The target is a SnoaL-like domain-containing protein from Nocardioides. Its binding site spreads over several β-strands, their connecting loops and a little of one helix, mixing aromatic and aliphatic patches with charged side chains.

Target sequence: MAETVQLLTTYAESIATRDWTRLRAVLADTTVVTLLHTGEQYDADGFVAFNRDYDGGWVFTADEVVDGGERGVLRAHVELEGETFHVATFASLDATSDRLTDLVEVWTEAVSPHPARG

Starting minibinder, 73 residues: MSEREARRSVKEFLRALLELVRRDPEEFLARSRPPFPPDSGVRPKRSPEEFKRALTELVEELLAAIDRRERER

Computed backbone of the complex, before any changes:
Amino acid sequence: MAETVQLLTTYAESIATRDWTRLRAVLADTTVVTLLHTGEQYDADGFVAFNRDYDGGWVFTADEVVDGGERGVLRAHVELEGETFHVATFASLDATSDRLTDLVEVWTEAVSPHPARG
Amino acid sequence: MSEREARRSVKEFLRALLELVRRDPEEFLARSRPPFPPDSGVRPKRSPEEFKRALTELVEELLAAIDRRERER
Repeated sequence: MAETVQLLTTYAESIATRDWTRLRAVLADTTVVTLLHTGEQYDADGFVAFNRDYDGGWVFTADEVVDGGERGVLRAHVELEGETFHVATFASLDATSDRLTDLVEVWTEAVSPHPARG
Repeated sequence: MSEREARRSVKEFLRALLELVRRDPEEFLARSRPPFPPDSGVRPKRSPEEFKRALTELVEELLAAIDRRERER
């Protein structure tokens, strides 16, 4: 599973640097990306296009990539216009192509504890 | 960060997701929005109960798989 961790690392670096050719290269042709909260699904080209076409000064930062056995797990966050959004991205390895497939994303604003107590 | 520390951090994050969805799935779902552009006029939306089930199943499976992976080392 070190291969899935390497692919997710490249995936995250590609998004962070807006390298869409590199992002597409790590996704299997049969990839489905699911947003868990809506159940909406995108194929590989569609998911790359949606990231590429999003305007603004968003900054994507990978926090951790972990080997979860059958799936790798990427934890990351995005800063946009003073707001922070957290994501967990789960991906499997497509053994035929040695690329990522079956991606699921969970997004939330609510996970980071705020340090303010008073 | 070591691989062990990264696994611990991810497991803590996954457990926090379970706690949030168990406590208040409606609020969690309302705050589940990416800044990235998939279609902002999102349809269909899952019910809070459907979202809670899907997230719980995914996270519990992943936590068990991470624990199994640790034992195989």

The binder meets the site with three helices and a long loop between the second and third. All structures and binding outcomes here are computed, with no experiment behind them. Each design is made from, and compared with, the reference: the best sequence so far, initially the starting binder.

Scoring of Arg31→Glu and Asp39→Gln places the design level with the reference in predicted binding. Binder residue 31 loses its salt bridge to target Glu109 and its packing against Ala110, but keeps the main-chain hydrogen bond to Glu109, which needs no particular side chain. The binder's Gln39 only grazes the target. The salt bridge appears dispensable, and neither mutation is kept.

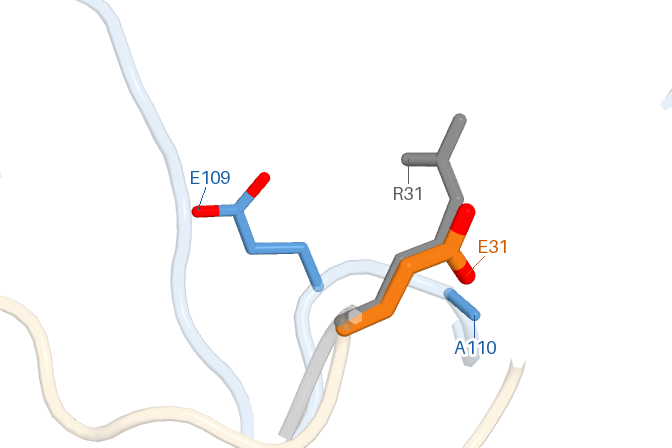
Arg31→Glu beside target Glu109 and Ala110, with the old side chain gray, the new one orange and target residues blue. Dashes in these pictures mark polar contacts in a single prediction; a bond that most other predictions lack is treated as absent in the text.

According to the prediction, Arg43→Asn, Ile66→Leu and Arg69→His make the binder no better or worse at holding the target. In the binder's loop, Asn43 hydrogen-bonds to target Glu40. On its third helix, Leu66 settles against target Gly68, and His69 replaces a salt bridge to target Asp67 with a hydrogen bond. These exchanges bring no net gain, so the reference stands.

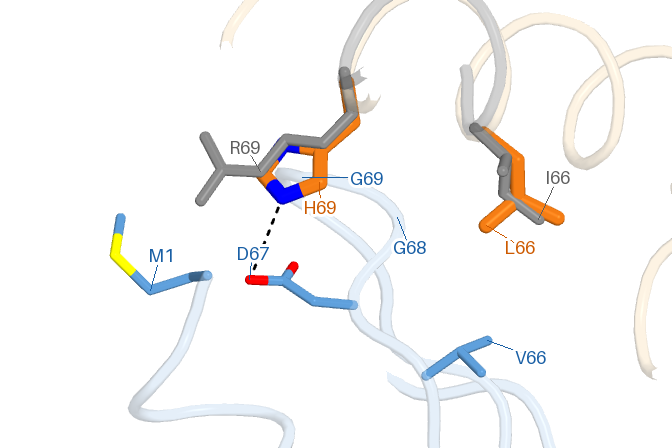
Arg69→His and Ile66→Leu near target Val66, Asp67, Gly68 and Gly69.

With Arg33→Tyr, Leu55→Gln and Leu58→Phe, the binder is expected to bind far less tightly. In the reference, binder Arg33 pairs with target Glu83 and Glu109, while the two leucines cover target Leu36, Val106, Phe90 and Val104. The variant cannot be placed reliably, so its contacts are unknown. Lost charge, a polar amide on a hydrophobic patch and added bulk could each contribute.

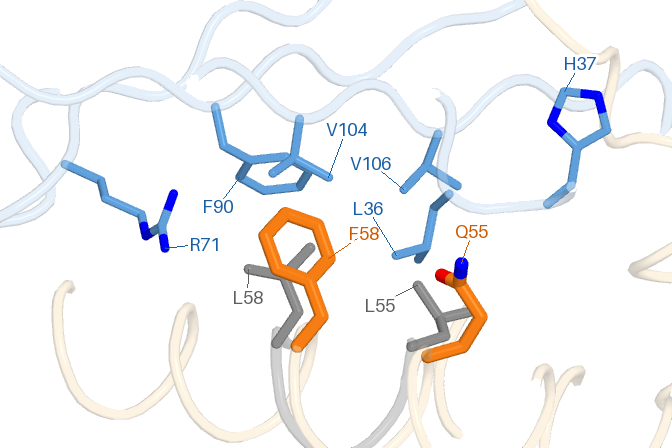
Leu58→Phe and Leu55→Gln laid onto the reference pose, near target Leu36, Phe90, Val104 and Val106.

Predicted affinity following Phe36→Leu, Pro38→Ala and Ala54→Val is essentially unchanged. Binder Leu36 packs against target Tyr54 and makes a backbone hydrogen bond to it, where the phenylalanine only brushed it. Binder residue 38 still has no lasting contact, and Val54 rests on target Leu36 as the alanine did. These nonpolar swaps seem tolerated but are not adopted.

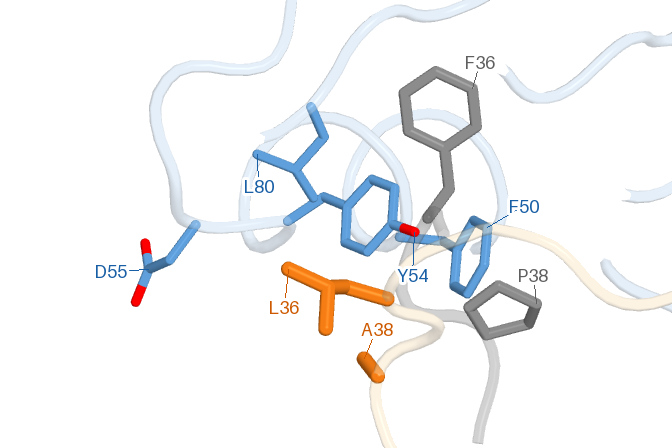
Phe36→Leu and Pro38→Ala near target Phe50 and Tyr54, with the old binder laid onto the new pose.

When Phe51→Asn and Ala54→Val are introduced, the modelled complex is weaker. Binder Phe51 normally lies against target Leu36 and His37, and this design has no dependable binding pose. Since valine at binder position 54 is tolerated in the previous design, the likelier cause is replacing a broad aromatic face with a small polar amide.

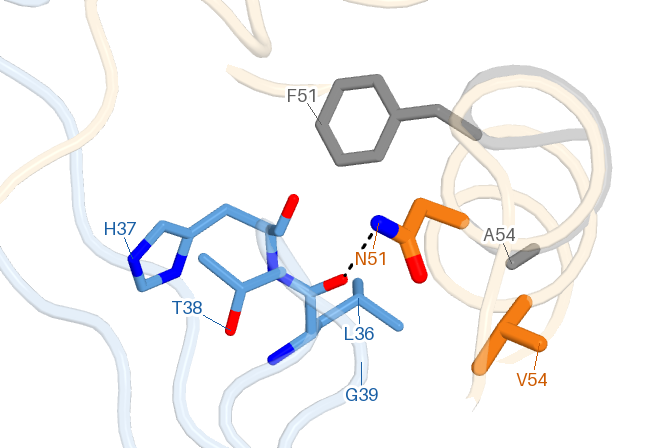
Phe51→Asn and Ala54→Val beside target Leu36, His37, Thr38 and Gly39.

Scoring of Leu14→Met and Leu62→Met places the design far above the reference in predicted binding. Met14, on the binder's first helix, retains the contact with target Phe90. Met62, on the third, keeps target Arg71 and Phe90 and also reaches Gly72 and Val73. Methionine is longer than leucine and unbranched, which may let it follow the strand surface more closely, although neither mutation is tested alone. Both are carried forward in the new reference.

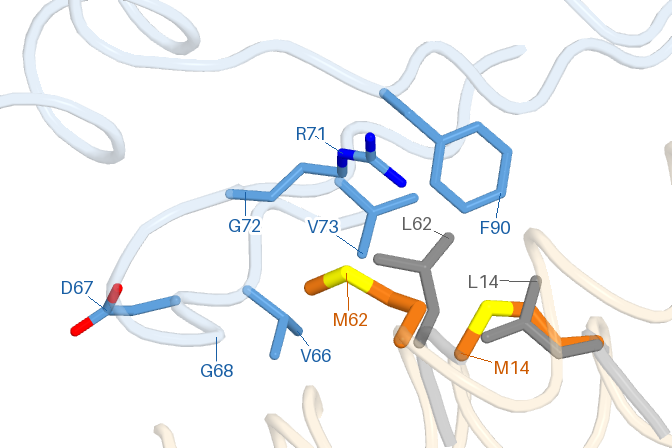
Leu62→Met and Leu14→Met with target Arg71, Gly72, Val73 and Phe90.

According to the prediction, Ala6→Leu, Arg33→Leu and Leu58→Val make the binder worse at holding the target. Binder residue 6 shifts from target Glu64 to Arg75 and His86. The binder's Leu33 cannot form the salt bridge to target Glu109, though its Arg31 picks one up. The shorter Val58 still reaches target Phe90 but loses Val104. Thinner packing, lost charge or the rearrangement around the first helix could be responsible.

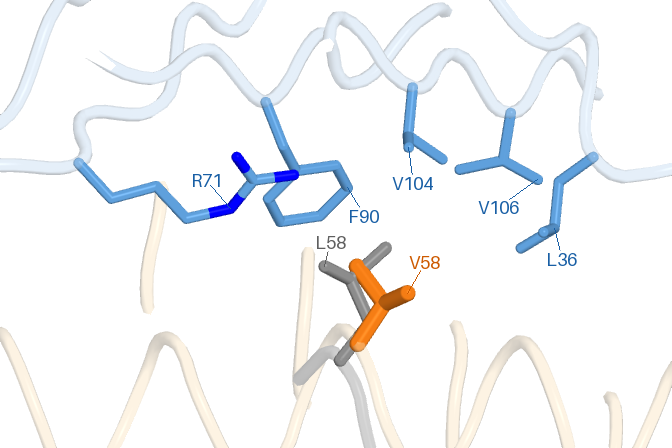
Leu58→Val among target Leu36, Phe90, Val104 and Val106.

With Phe13→Leu, Met62→Ile and Ile66→Val, the binder is expected to bind less tightly. Without its ring, binder residue 13 loses target His86 and Val111. Binder Ile62 gives up target Gly72 and Val73 while picking up Gly68, and residue 66 moves from target Val66 to Gly68. All three side chains have less reach, which plausibly leaves the site less well covered.

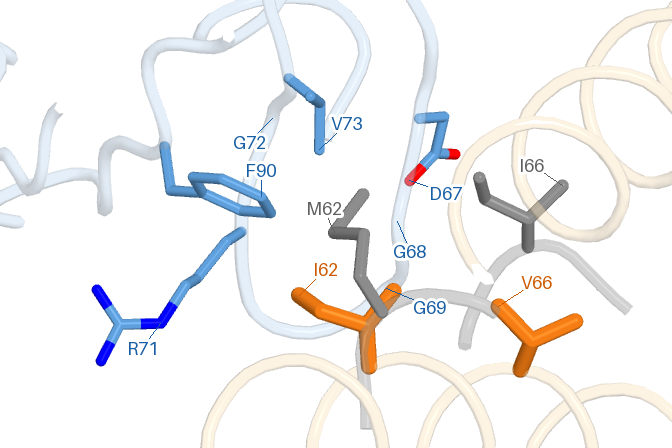
Met62→Ile and Ile66→Val near target Gly68, Arg71, Val73 and Phe90.

Computed affinity following Phe28→Leu and Pro35→Glu turns out lower. Binder Leu28 hardly reaches target Thr108, on which the phenylalanine rested. In the binder's loop, Glu35 preserves the backbone hydrogen bond to target Tyr54 but loses the proline's packing against target Val78, Phe85 and Trp107. A carboxylate is probably a poor match for that hydrophobic cluster, though either mutation may carry the cost.

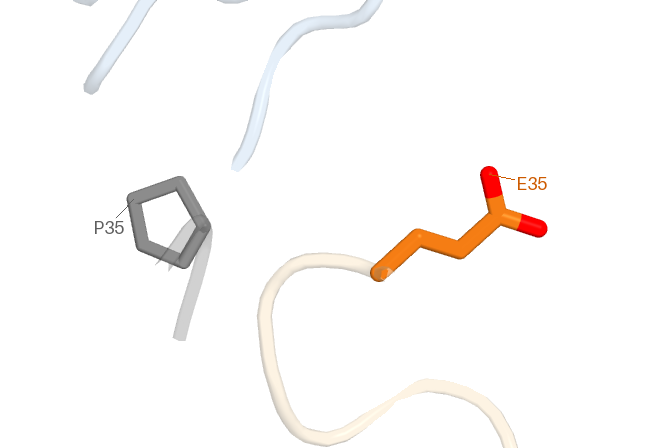
Pro35→Glu, with the old binder laid onto the new pose.

When Phe36→Tyr and Arg69→Gln are introduced, the complex is predicted to be about as tight as before. Binder Tyr36 stays on target Tyr54 and adds a backbone hydrogen bond to it, but leaves Phe50 and Trp107. Binder Gln69 remains against target Gly68 and Gly69 without the salt bridge to Asp67, again suggesting that this charge pair matters little. The reference is retained.

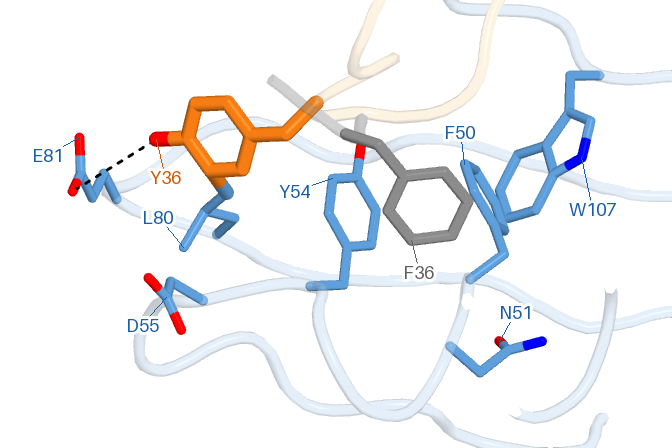
Phe36→Tyr near target Phe50, Tyr54 and Trp107.

Scoring of Arg7→Asn and Phe36→Trp puts predicted binding level with the reference. Binder Asn7 largely withdraws from target Val66. Binder Trp36 keeps target Phe50 and Tyr54 and exchanges Trp107 for Trp58 and Val78. There seems to be room for a larger ring here, with no evident reward, and both mutations are set aside.

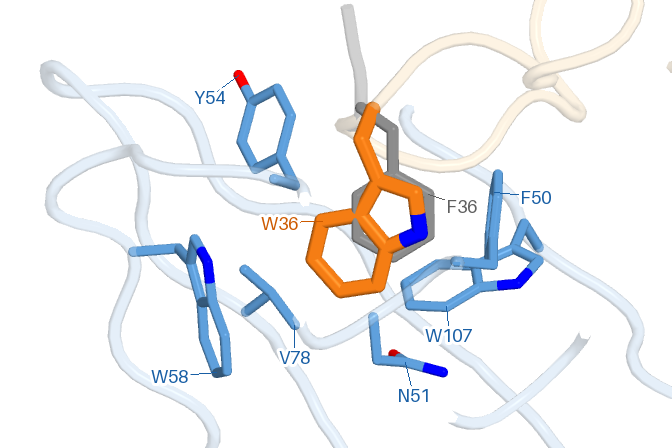
Phe36→Trp among target Phe50, Tyr54, Trp58, Val78 and Trp107.

According to the prediction, Arg33→Lys and Ile66→Asn make the binder much worse at holding the target. Binder Lys33 touches target Glu109 but, despite its charge, no longer forms the salt bridge, perhaps because it lacks arginine's reach and broad guanidinium group. Polar Asn66 loses the packing against target Val66, and the binder's N-terminal end also sheds contacts. The two mutations' effects cannot be separated.

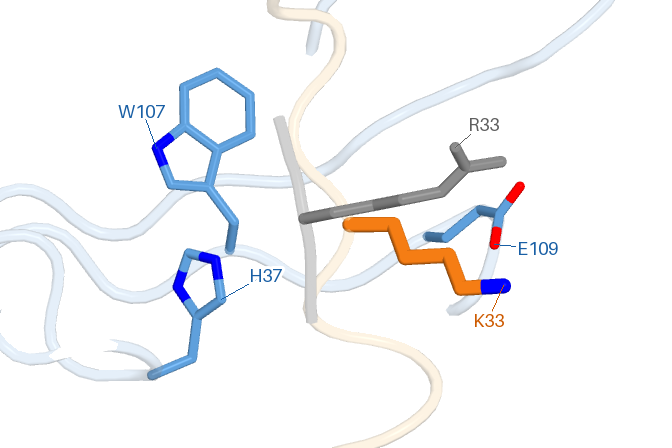
Arg33→Lys beside target His37, Trp107 and Glu109.

With Val10→Met, Pro34→Leu and Arg69→Val, the binder is expected to bind more tightly. Binder Met10 keeps target Glu64 and Val66, extends across Val73, Leu74 and Arg75, and makes a backbone hydrogen bond to Glu64. Binder Leu34 adds target Phe50 to the existing contact with Trp107, while Val69 lies against target Asp67 and Gly68 without a salt bridge. Wider nonpolar coverage is a plausible source of the shared gain. All three mutations enter the reference.

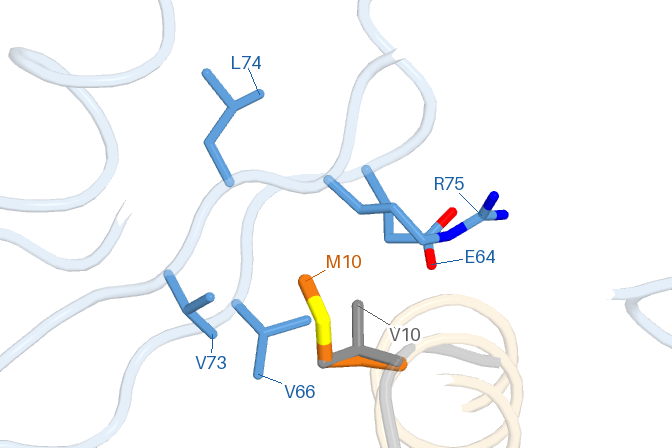
Val10→Met against target Glu64, Val66, Val73, Leu74 and Arg75.

Predicted affinity following Ala6→Leu, Ala16→Tyr and Leu55→Trp is far lower. Binder Leu6 reaches target His86 and Ala110, Tyr16 finds no stable partner, and Trp55 adds target Phe90 to Leu36 and Val106. Meanwhile, binder Ser9 loses its hydrogen bonds to target Glu64 and Arg75 as neighboring residues form new ones. The extra bulk may unseat the first helix, so new contacts need not mean a better fit.

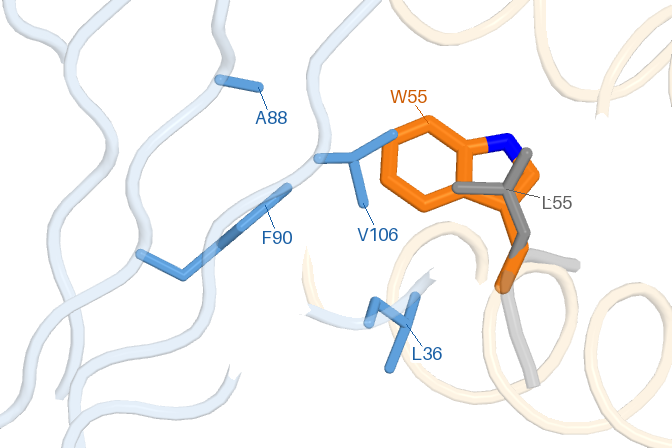
Leu55→Trp among target Leu36, Ala88, Phe90 and Val106.

When Ala16→Gly, Arg22→Glu and Lys45→Arg are introduced, the modelled complex is about equally tight. Binder Gly16 only skims target Pro113, residue 22 stays off the interface, and Arg45 brushes target His37 and Thr38 as the lysine did. Such peripheral positions probably have little influence, and the reference is unchanged.

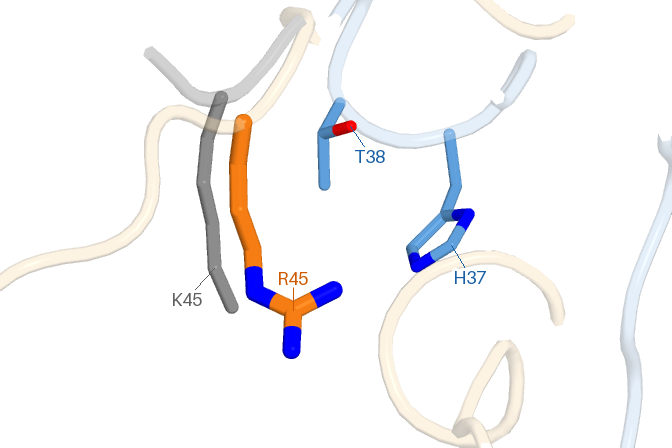
Lys45→Arg near target His37 and Thr38.

Scoring of Glu12→Ile, Pro44→Met and Leu58→Phe places the design far below the reference in predicted binding. Binder Ile12 and Met44 make only glancing contact, while Phe58 adds target Arg71 and Val104 to Phe90. Elsewhere, the binder's Arg33 and Pro35 lose target Phe85 and Val78, respectively. The contacts do not clearly explain so large a drop; crowding by the ring and a loop loosened by losing proline are both possibilities.

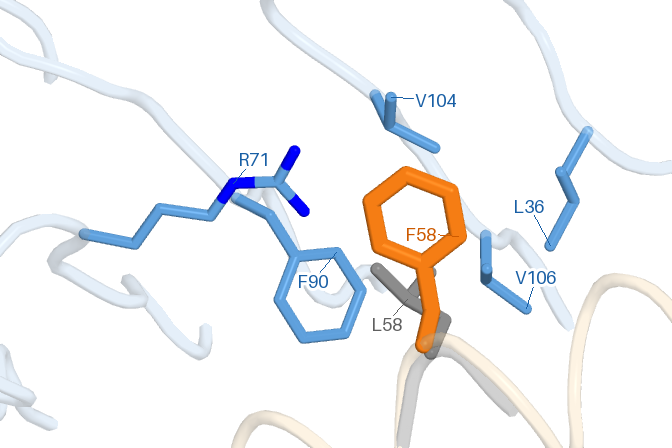
Leu58→Phe among target Arg71, Phe90, Val104 and Val106.

According to the prediction, Leu34→Met and Glu61→Trp leave the binder's hold on the target much the same. Binder Met34 keeps target Phe50 and Trp107 and adds Leu35 and His37. Binder Trp61 lies against target Arg71, which the glutamate scarcely met. The added contact brings no clear benefit, and neither mutation is carried forward.

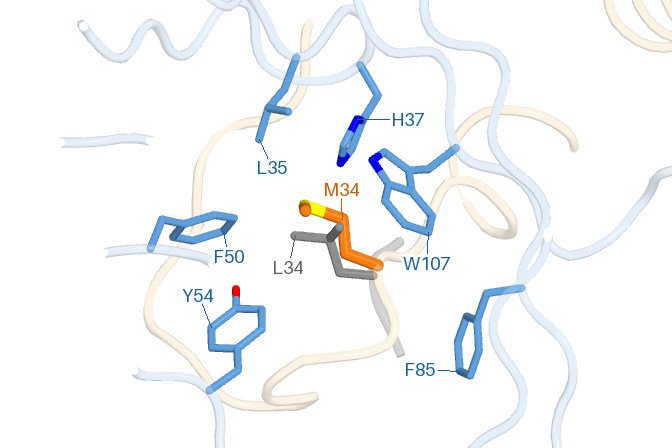
Leu34→Met among target Leu35, His37, Phe50 and Trp107.

With Leu17→Gly, Leu58→Met and Ala65→Arg, the binder is expected to bind far less tightly. No trustworthy pose emerges, so only the old contacts offer clues: binder Leu17 lightly touches target Thr108, Leu58 rests on target Phe90, and Ala65 sits against target Gly68. Glycine may destabilize the first helix, arginine may be too large for the alanine's place, and methionine may fit less well than leucine here.

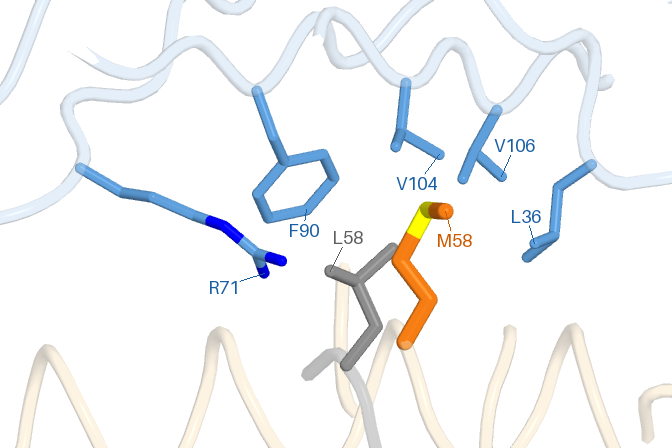
Leu58→Met laid onto the reference pose, near target Phe90, Val104 and Val106.

The best design overall carries Val10→Met, Leu14→Met, Pro34→Leu, Leu62→Met and Arg69→Val. Its interface is modelled with confidence, and it is predicted to bind far better than the starting binder.

Final sequence: MSEREARRSMKEFMRALLELVRRDPEEFLARSRLPFPPDSGVRPKRSPEEFKRALTELVEEMLAAIDRVERER

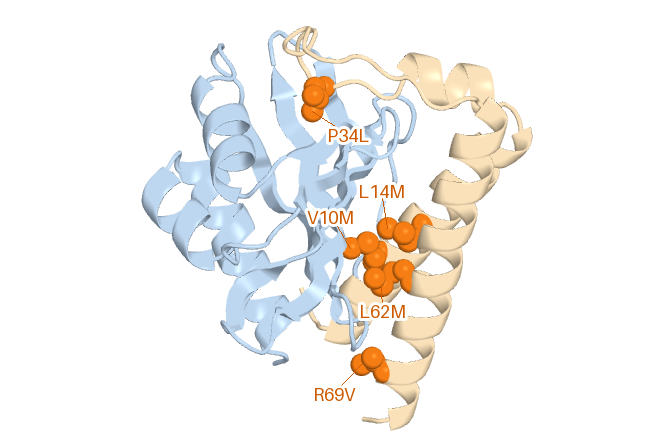
The final complex, with the target pale blue, the binder pale orange and side chains that differ from the start as orange spheres.

Against this target, the predictions favor long, flexible hydrophobic side chains over the strands around Val73 and Phe90, supplied by methionines at binder positions 10, 14 and 62. These arrive in groups of mutations, so their individual shares remain uncertain. The favored designs also retain binder Phe13 against target Arg75 and Val111, Phe28 against target Thr108, Phe51 against target Leu36 and His37, and leucines at positions 55 and 58 over target Leu36, Val106 and Phe90.

In the binder's loop, the predictions favor Arg33 facing target Glu83 and Glu109, leucine or methionine at 34 against target Phe50 and Trp107, and Pro35 on the neighboring hydrophobic cluster. Binder position 36 accepts leucine or various aromatic rings, and salt bridges from positions 31 and 69 appear optional.

The predictions argue against polar replacements at binder positions 35, 51, 55 and 66, shorter side chains at 13, 28 and 62, and extra bulk at 6 and 55. Every design that replaces binder Arg33 or Leu58 also fares worse, even with a conservative substitute. Other mutations accompany all of these changes, so they are warnings rather than established causes.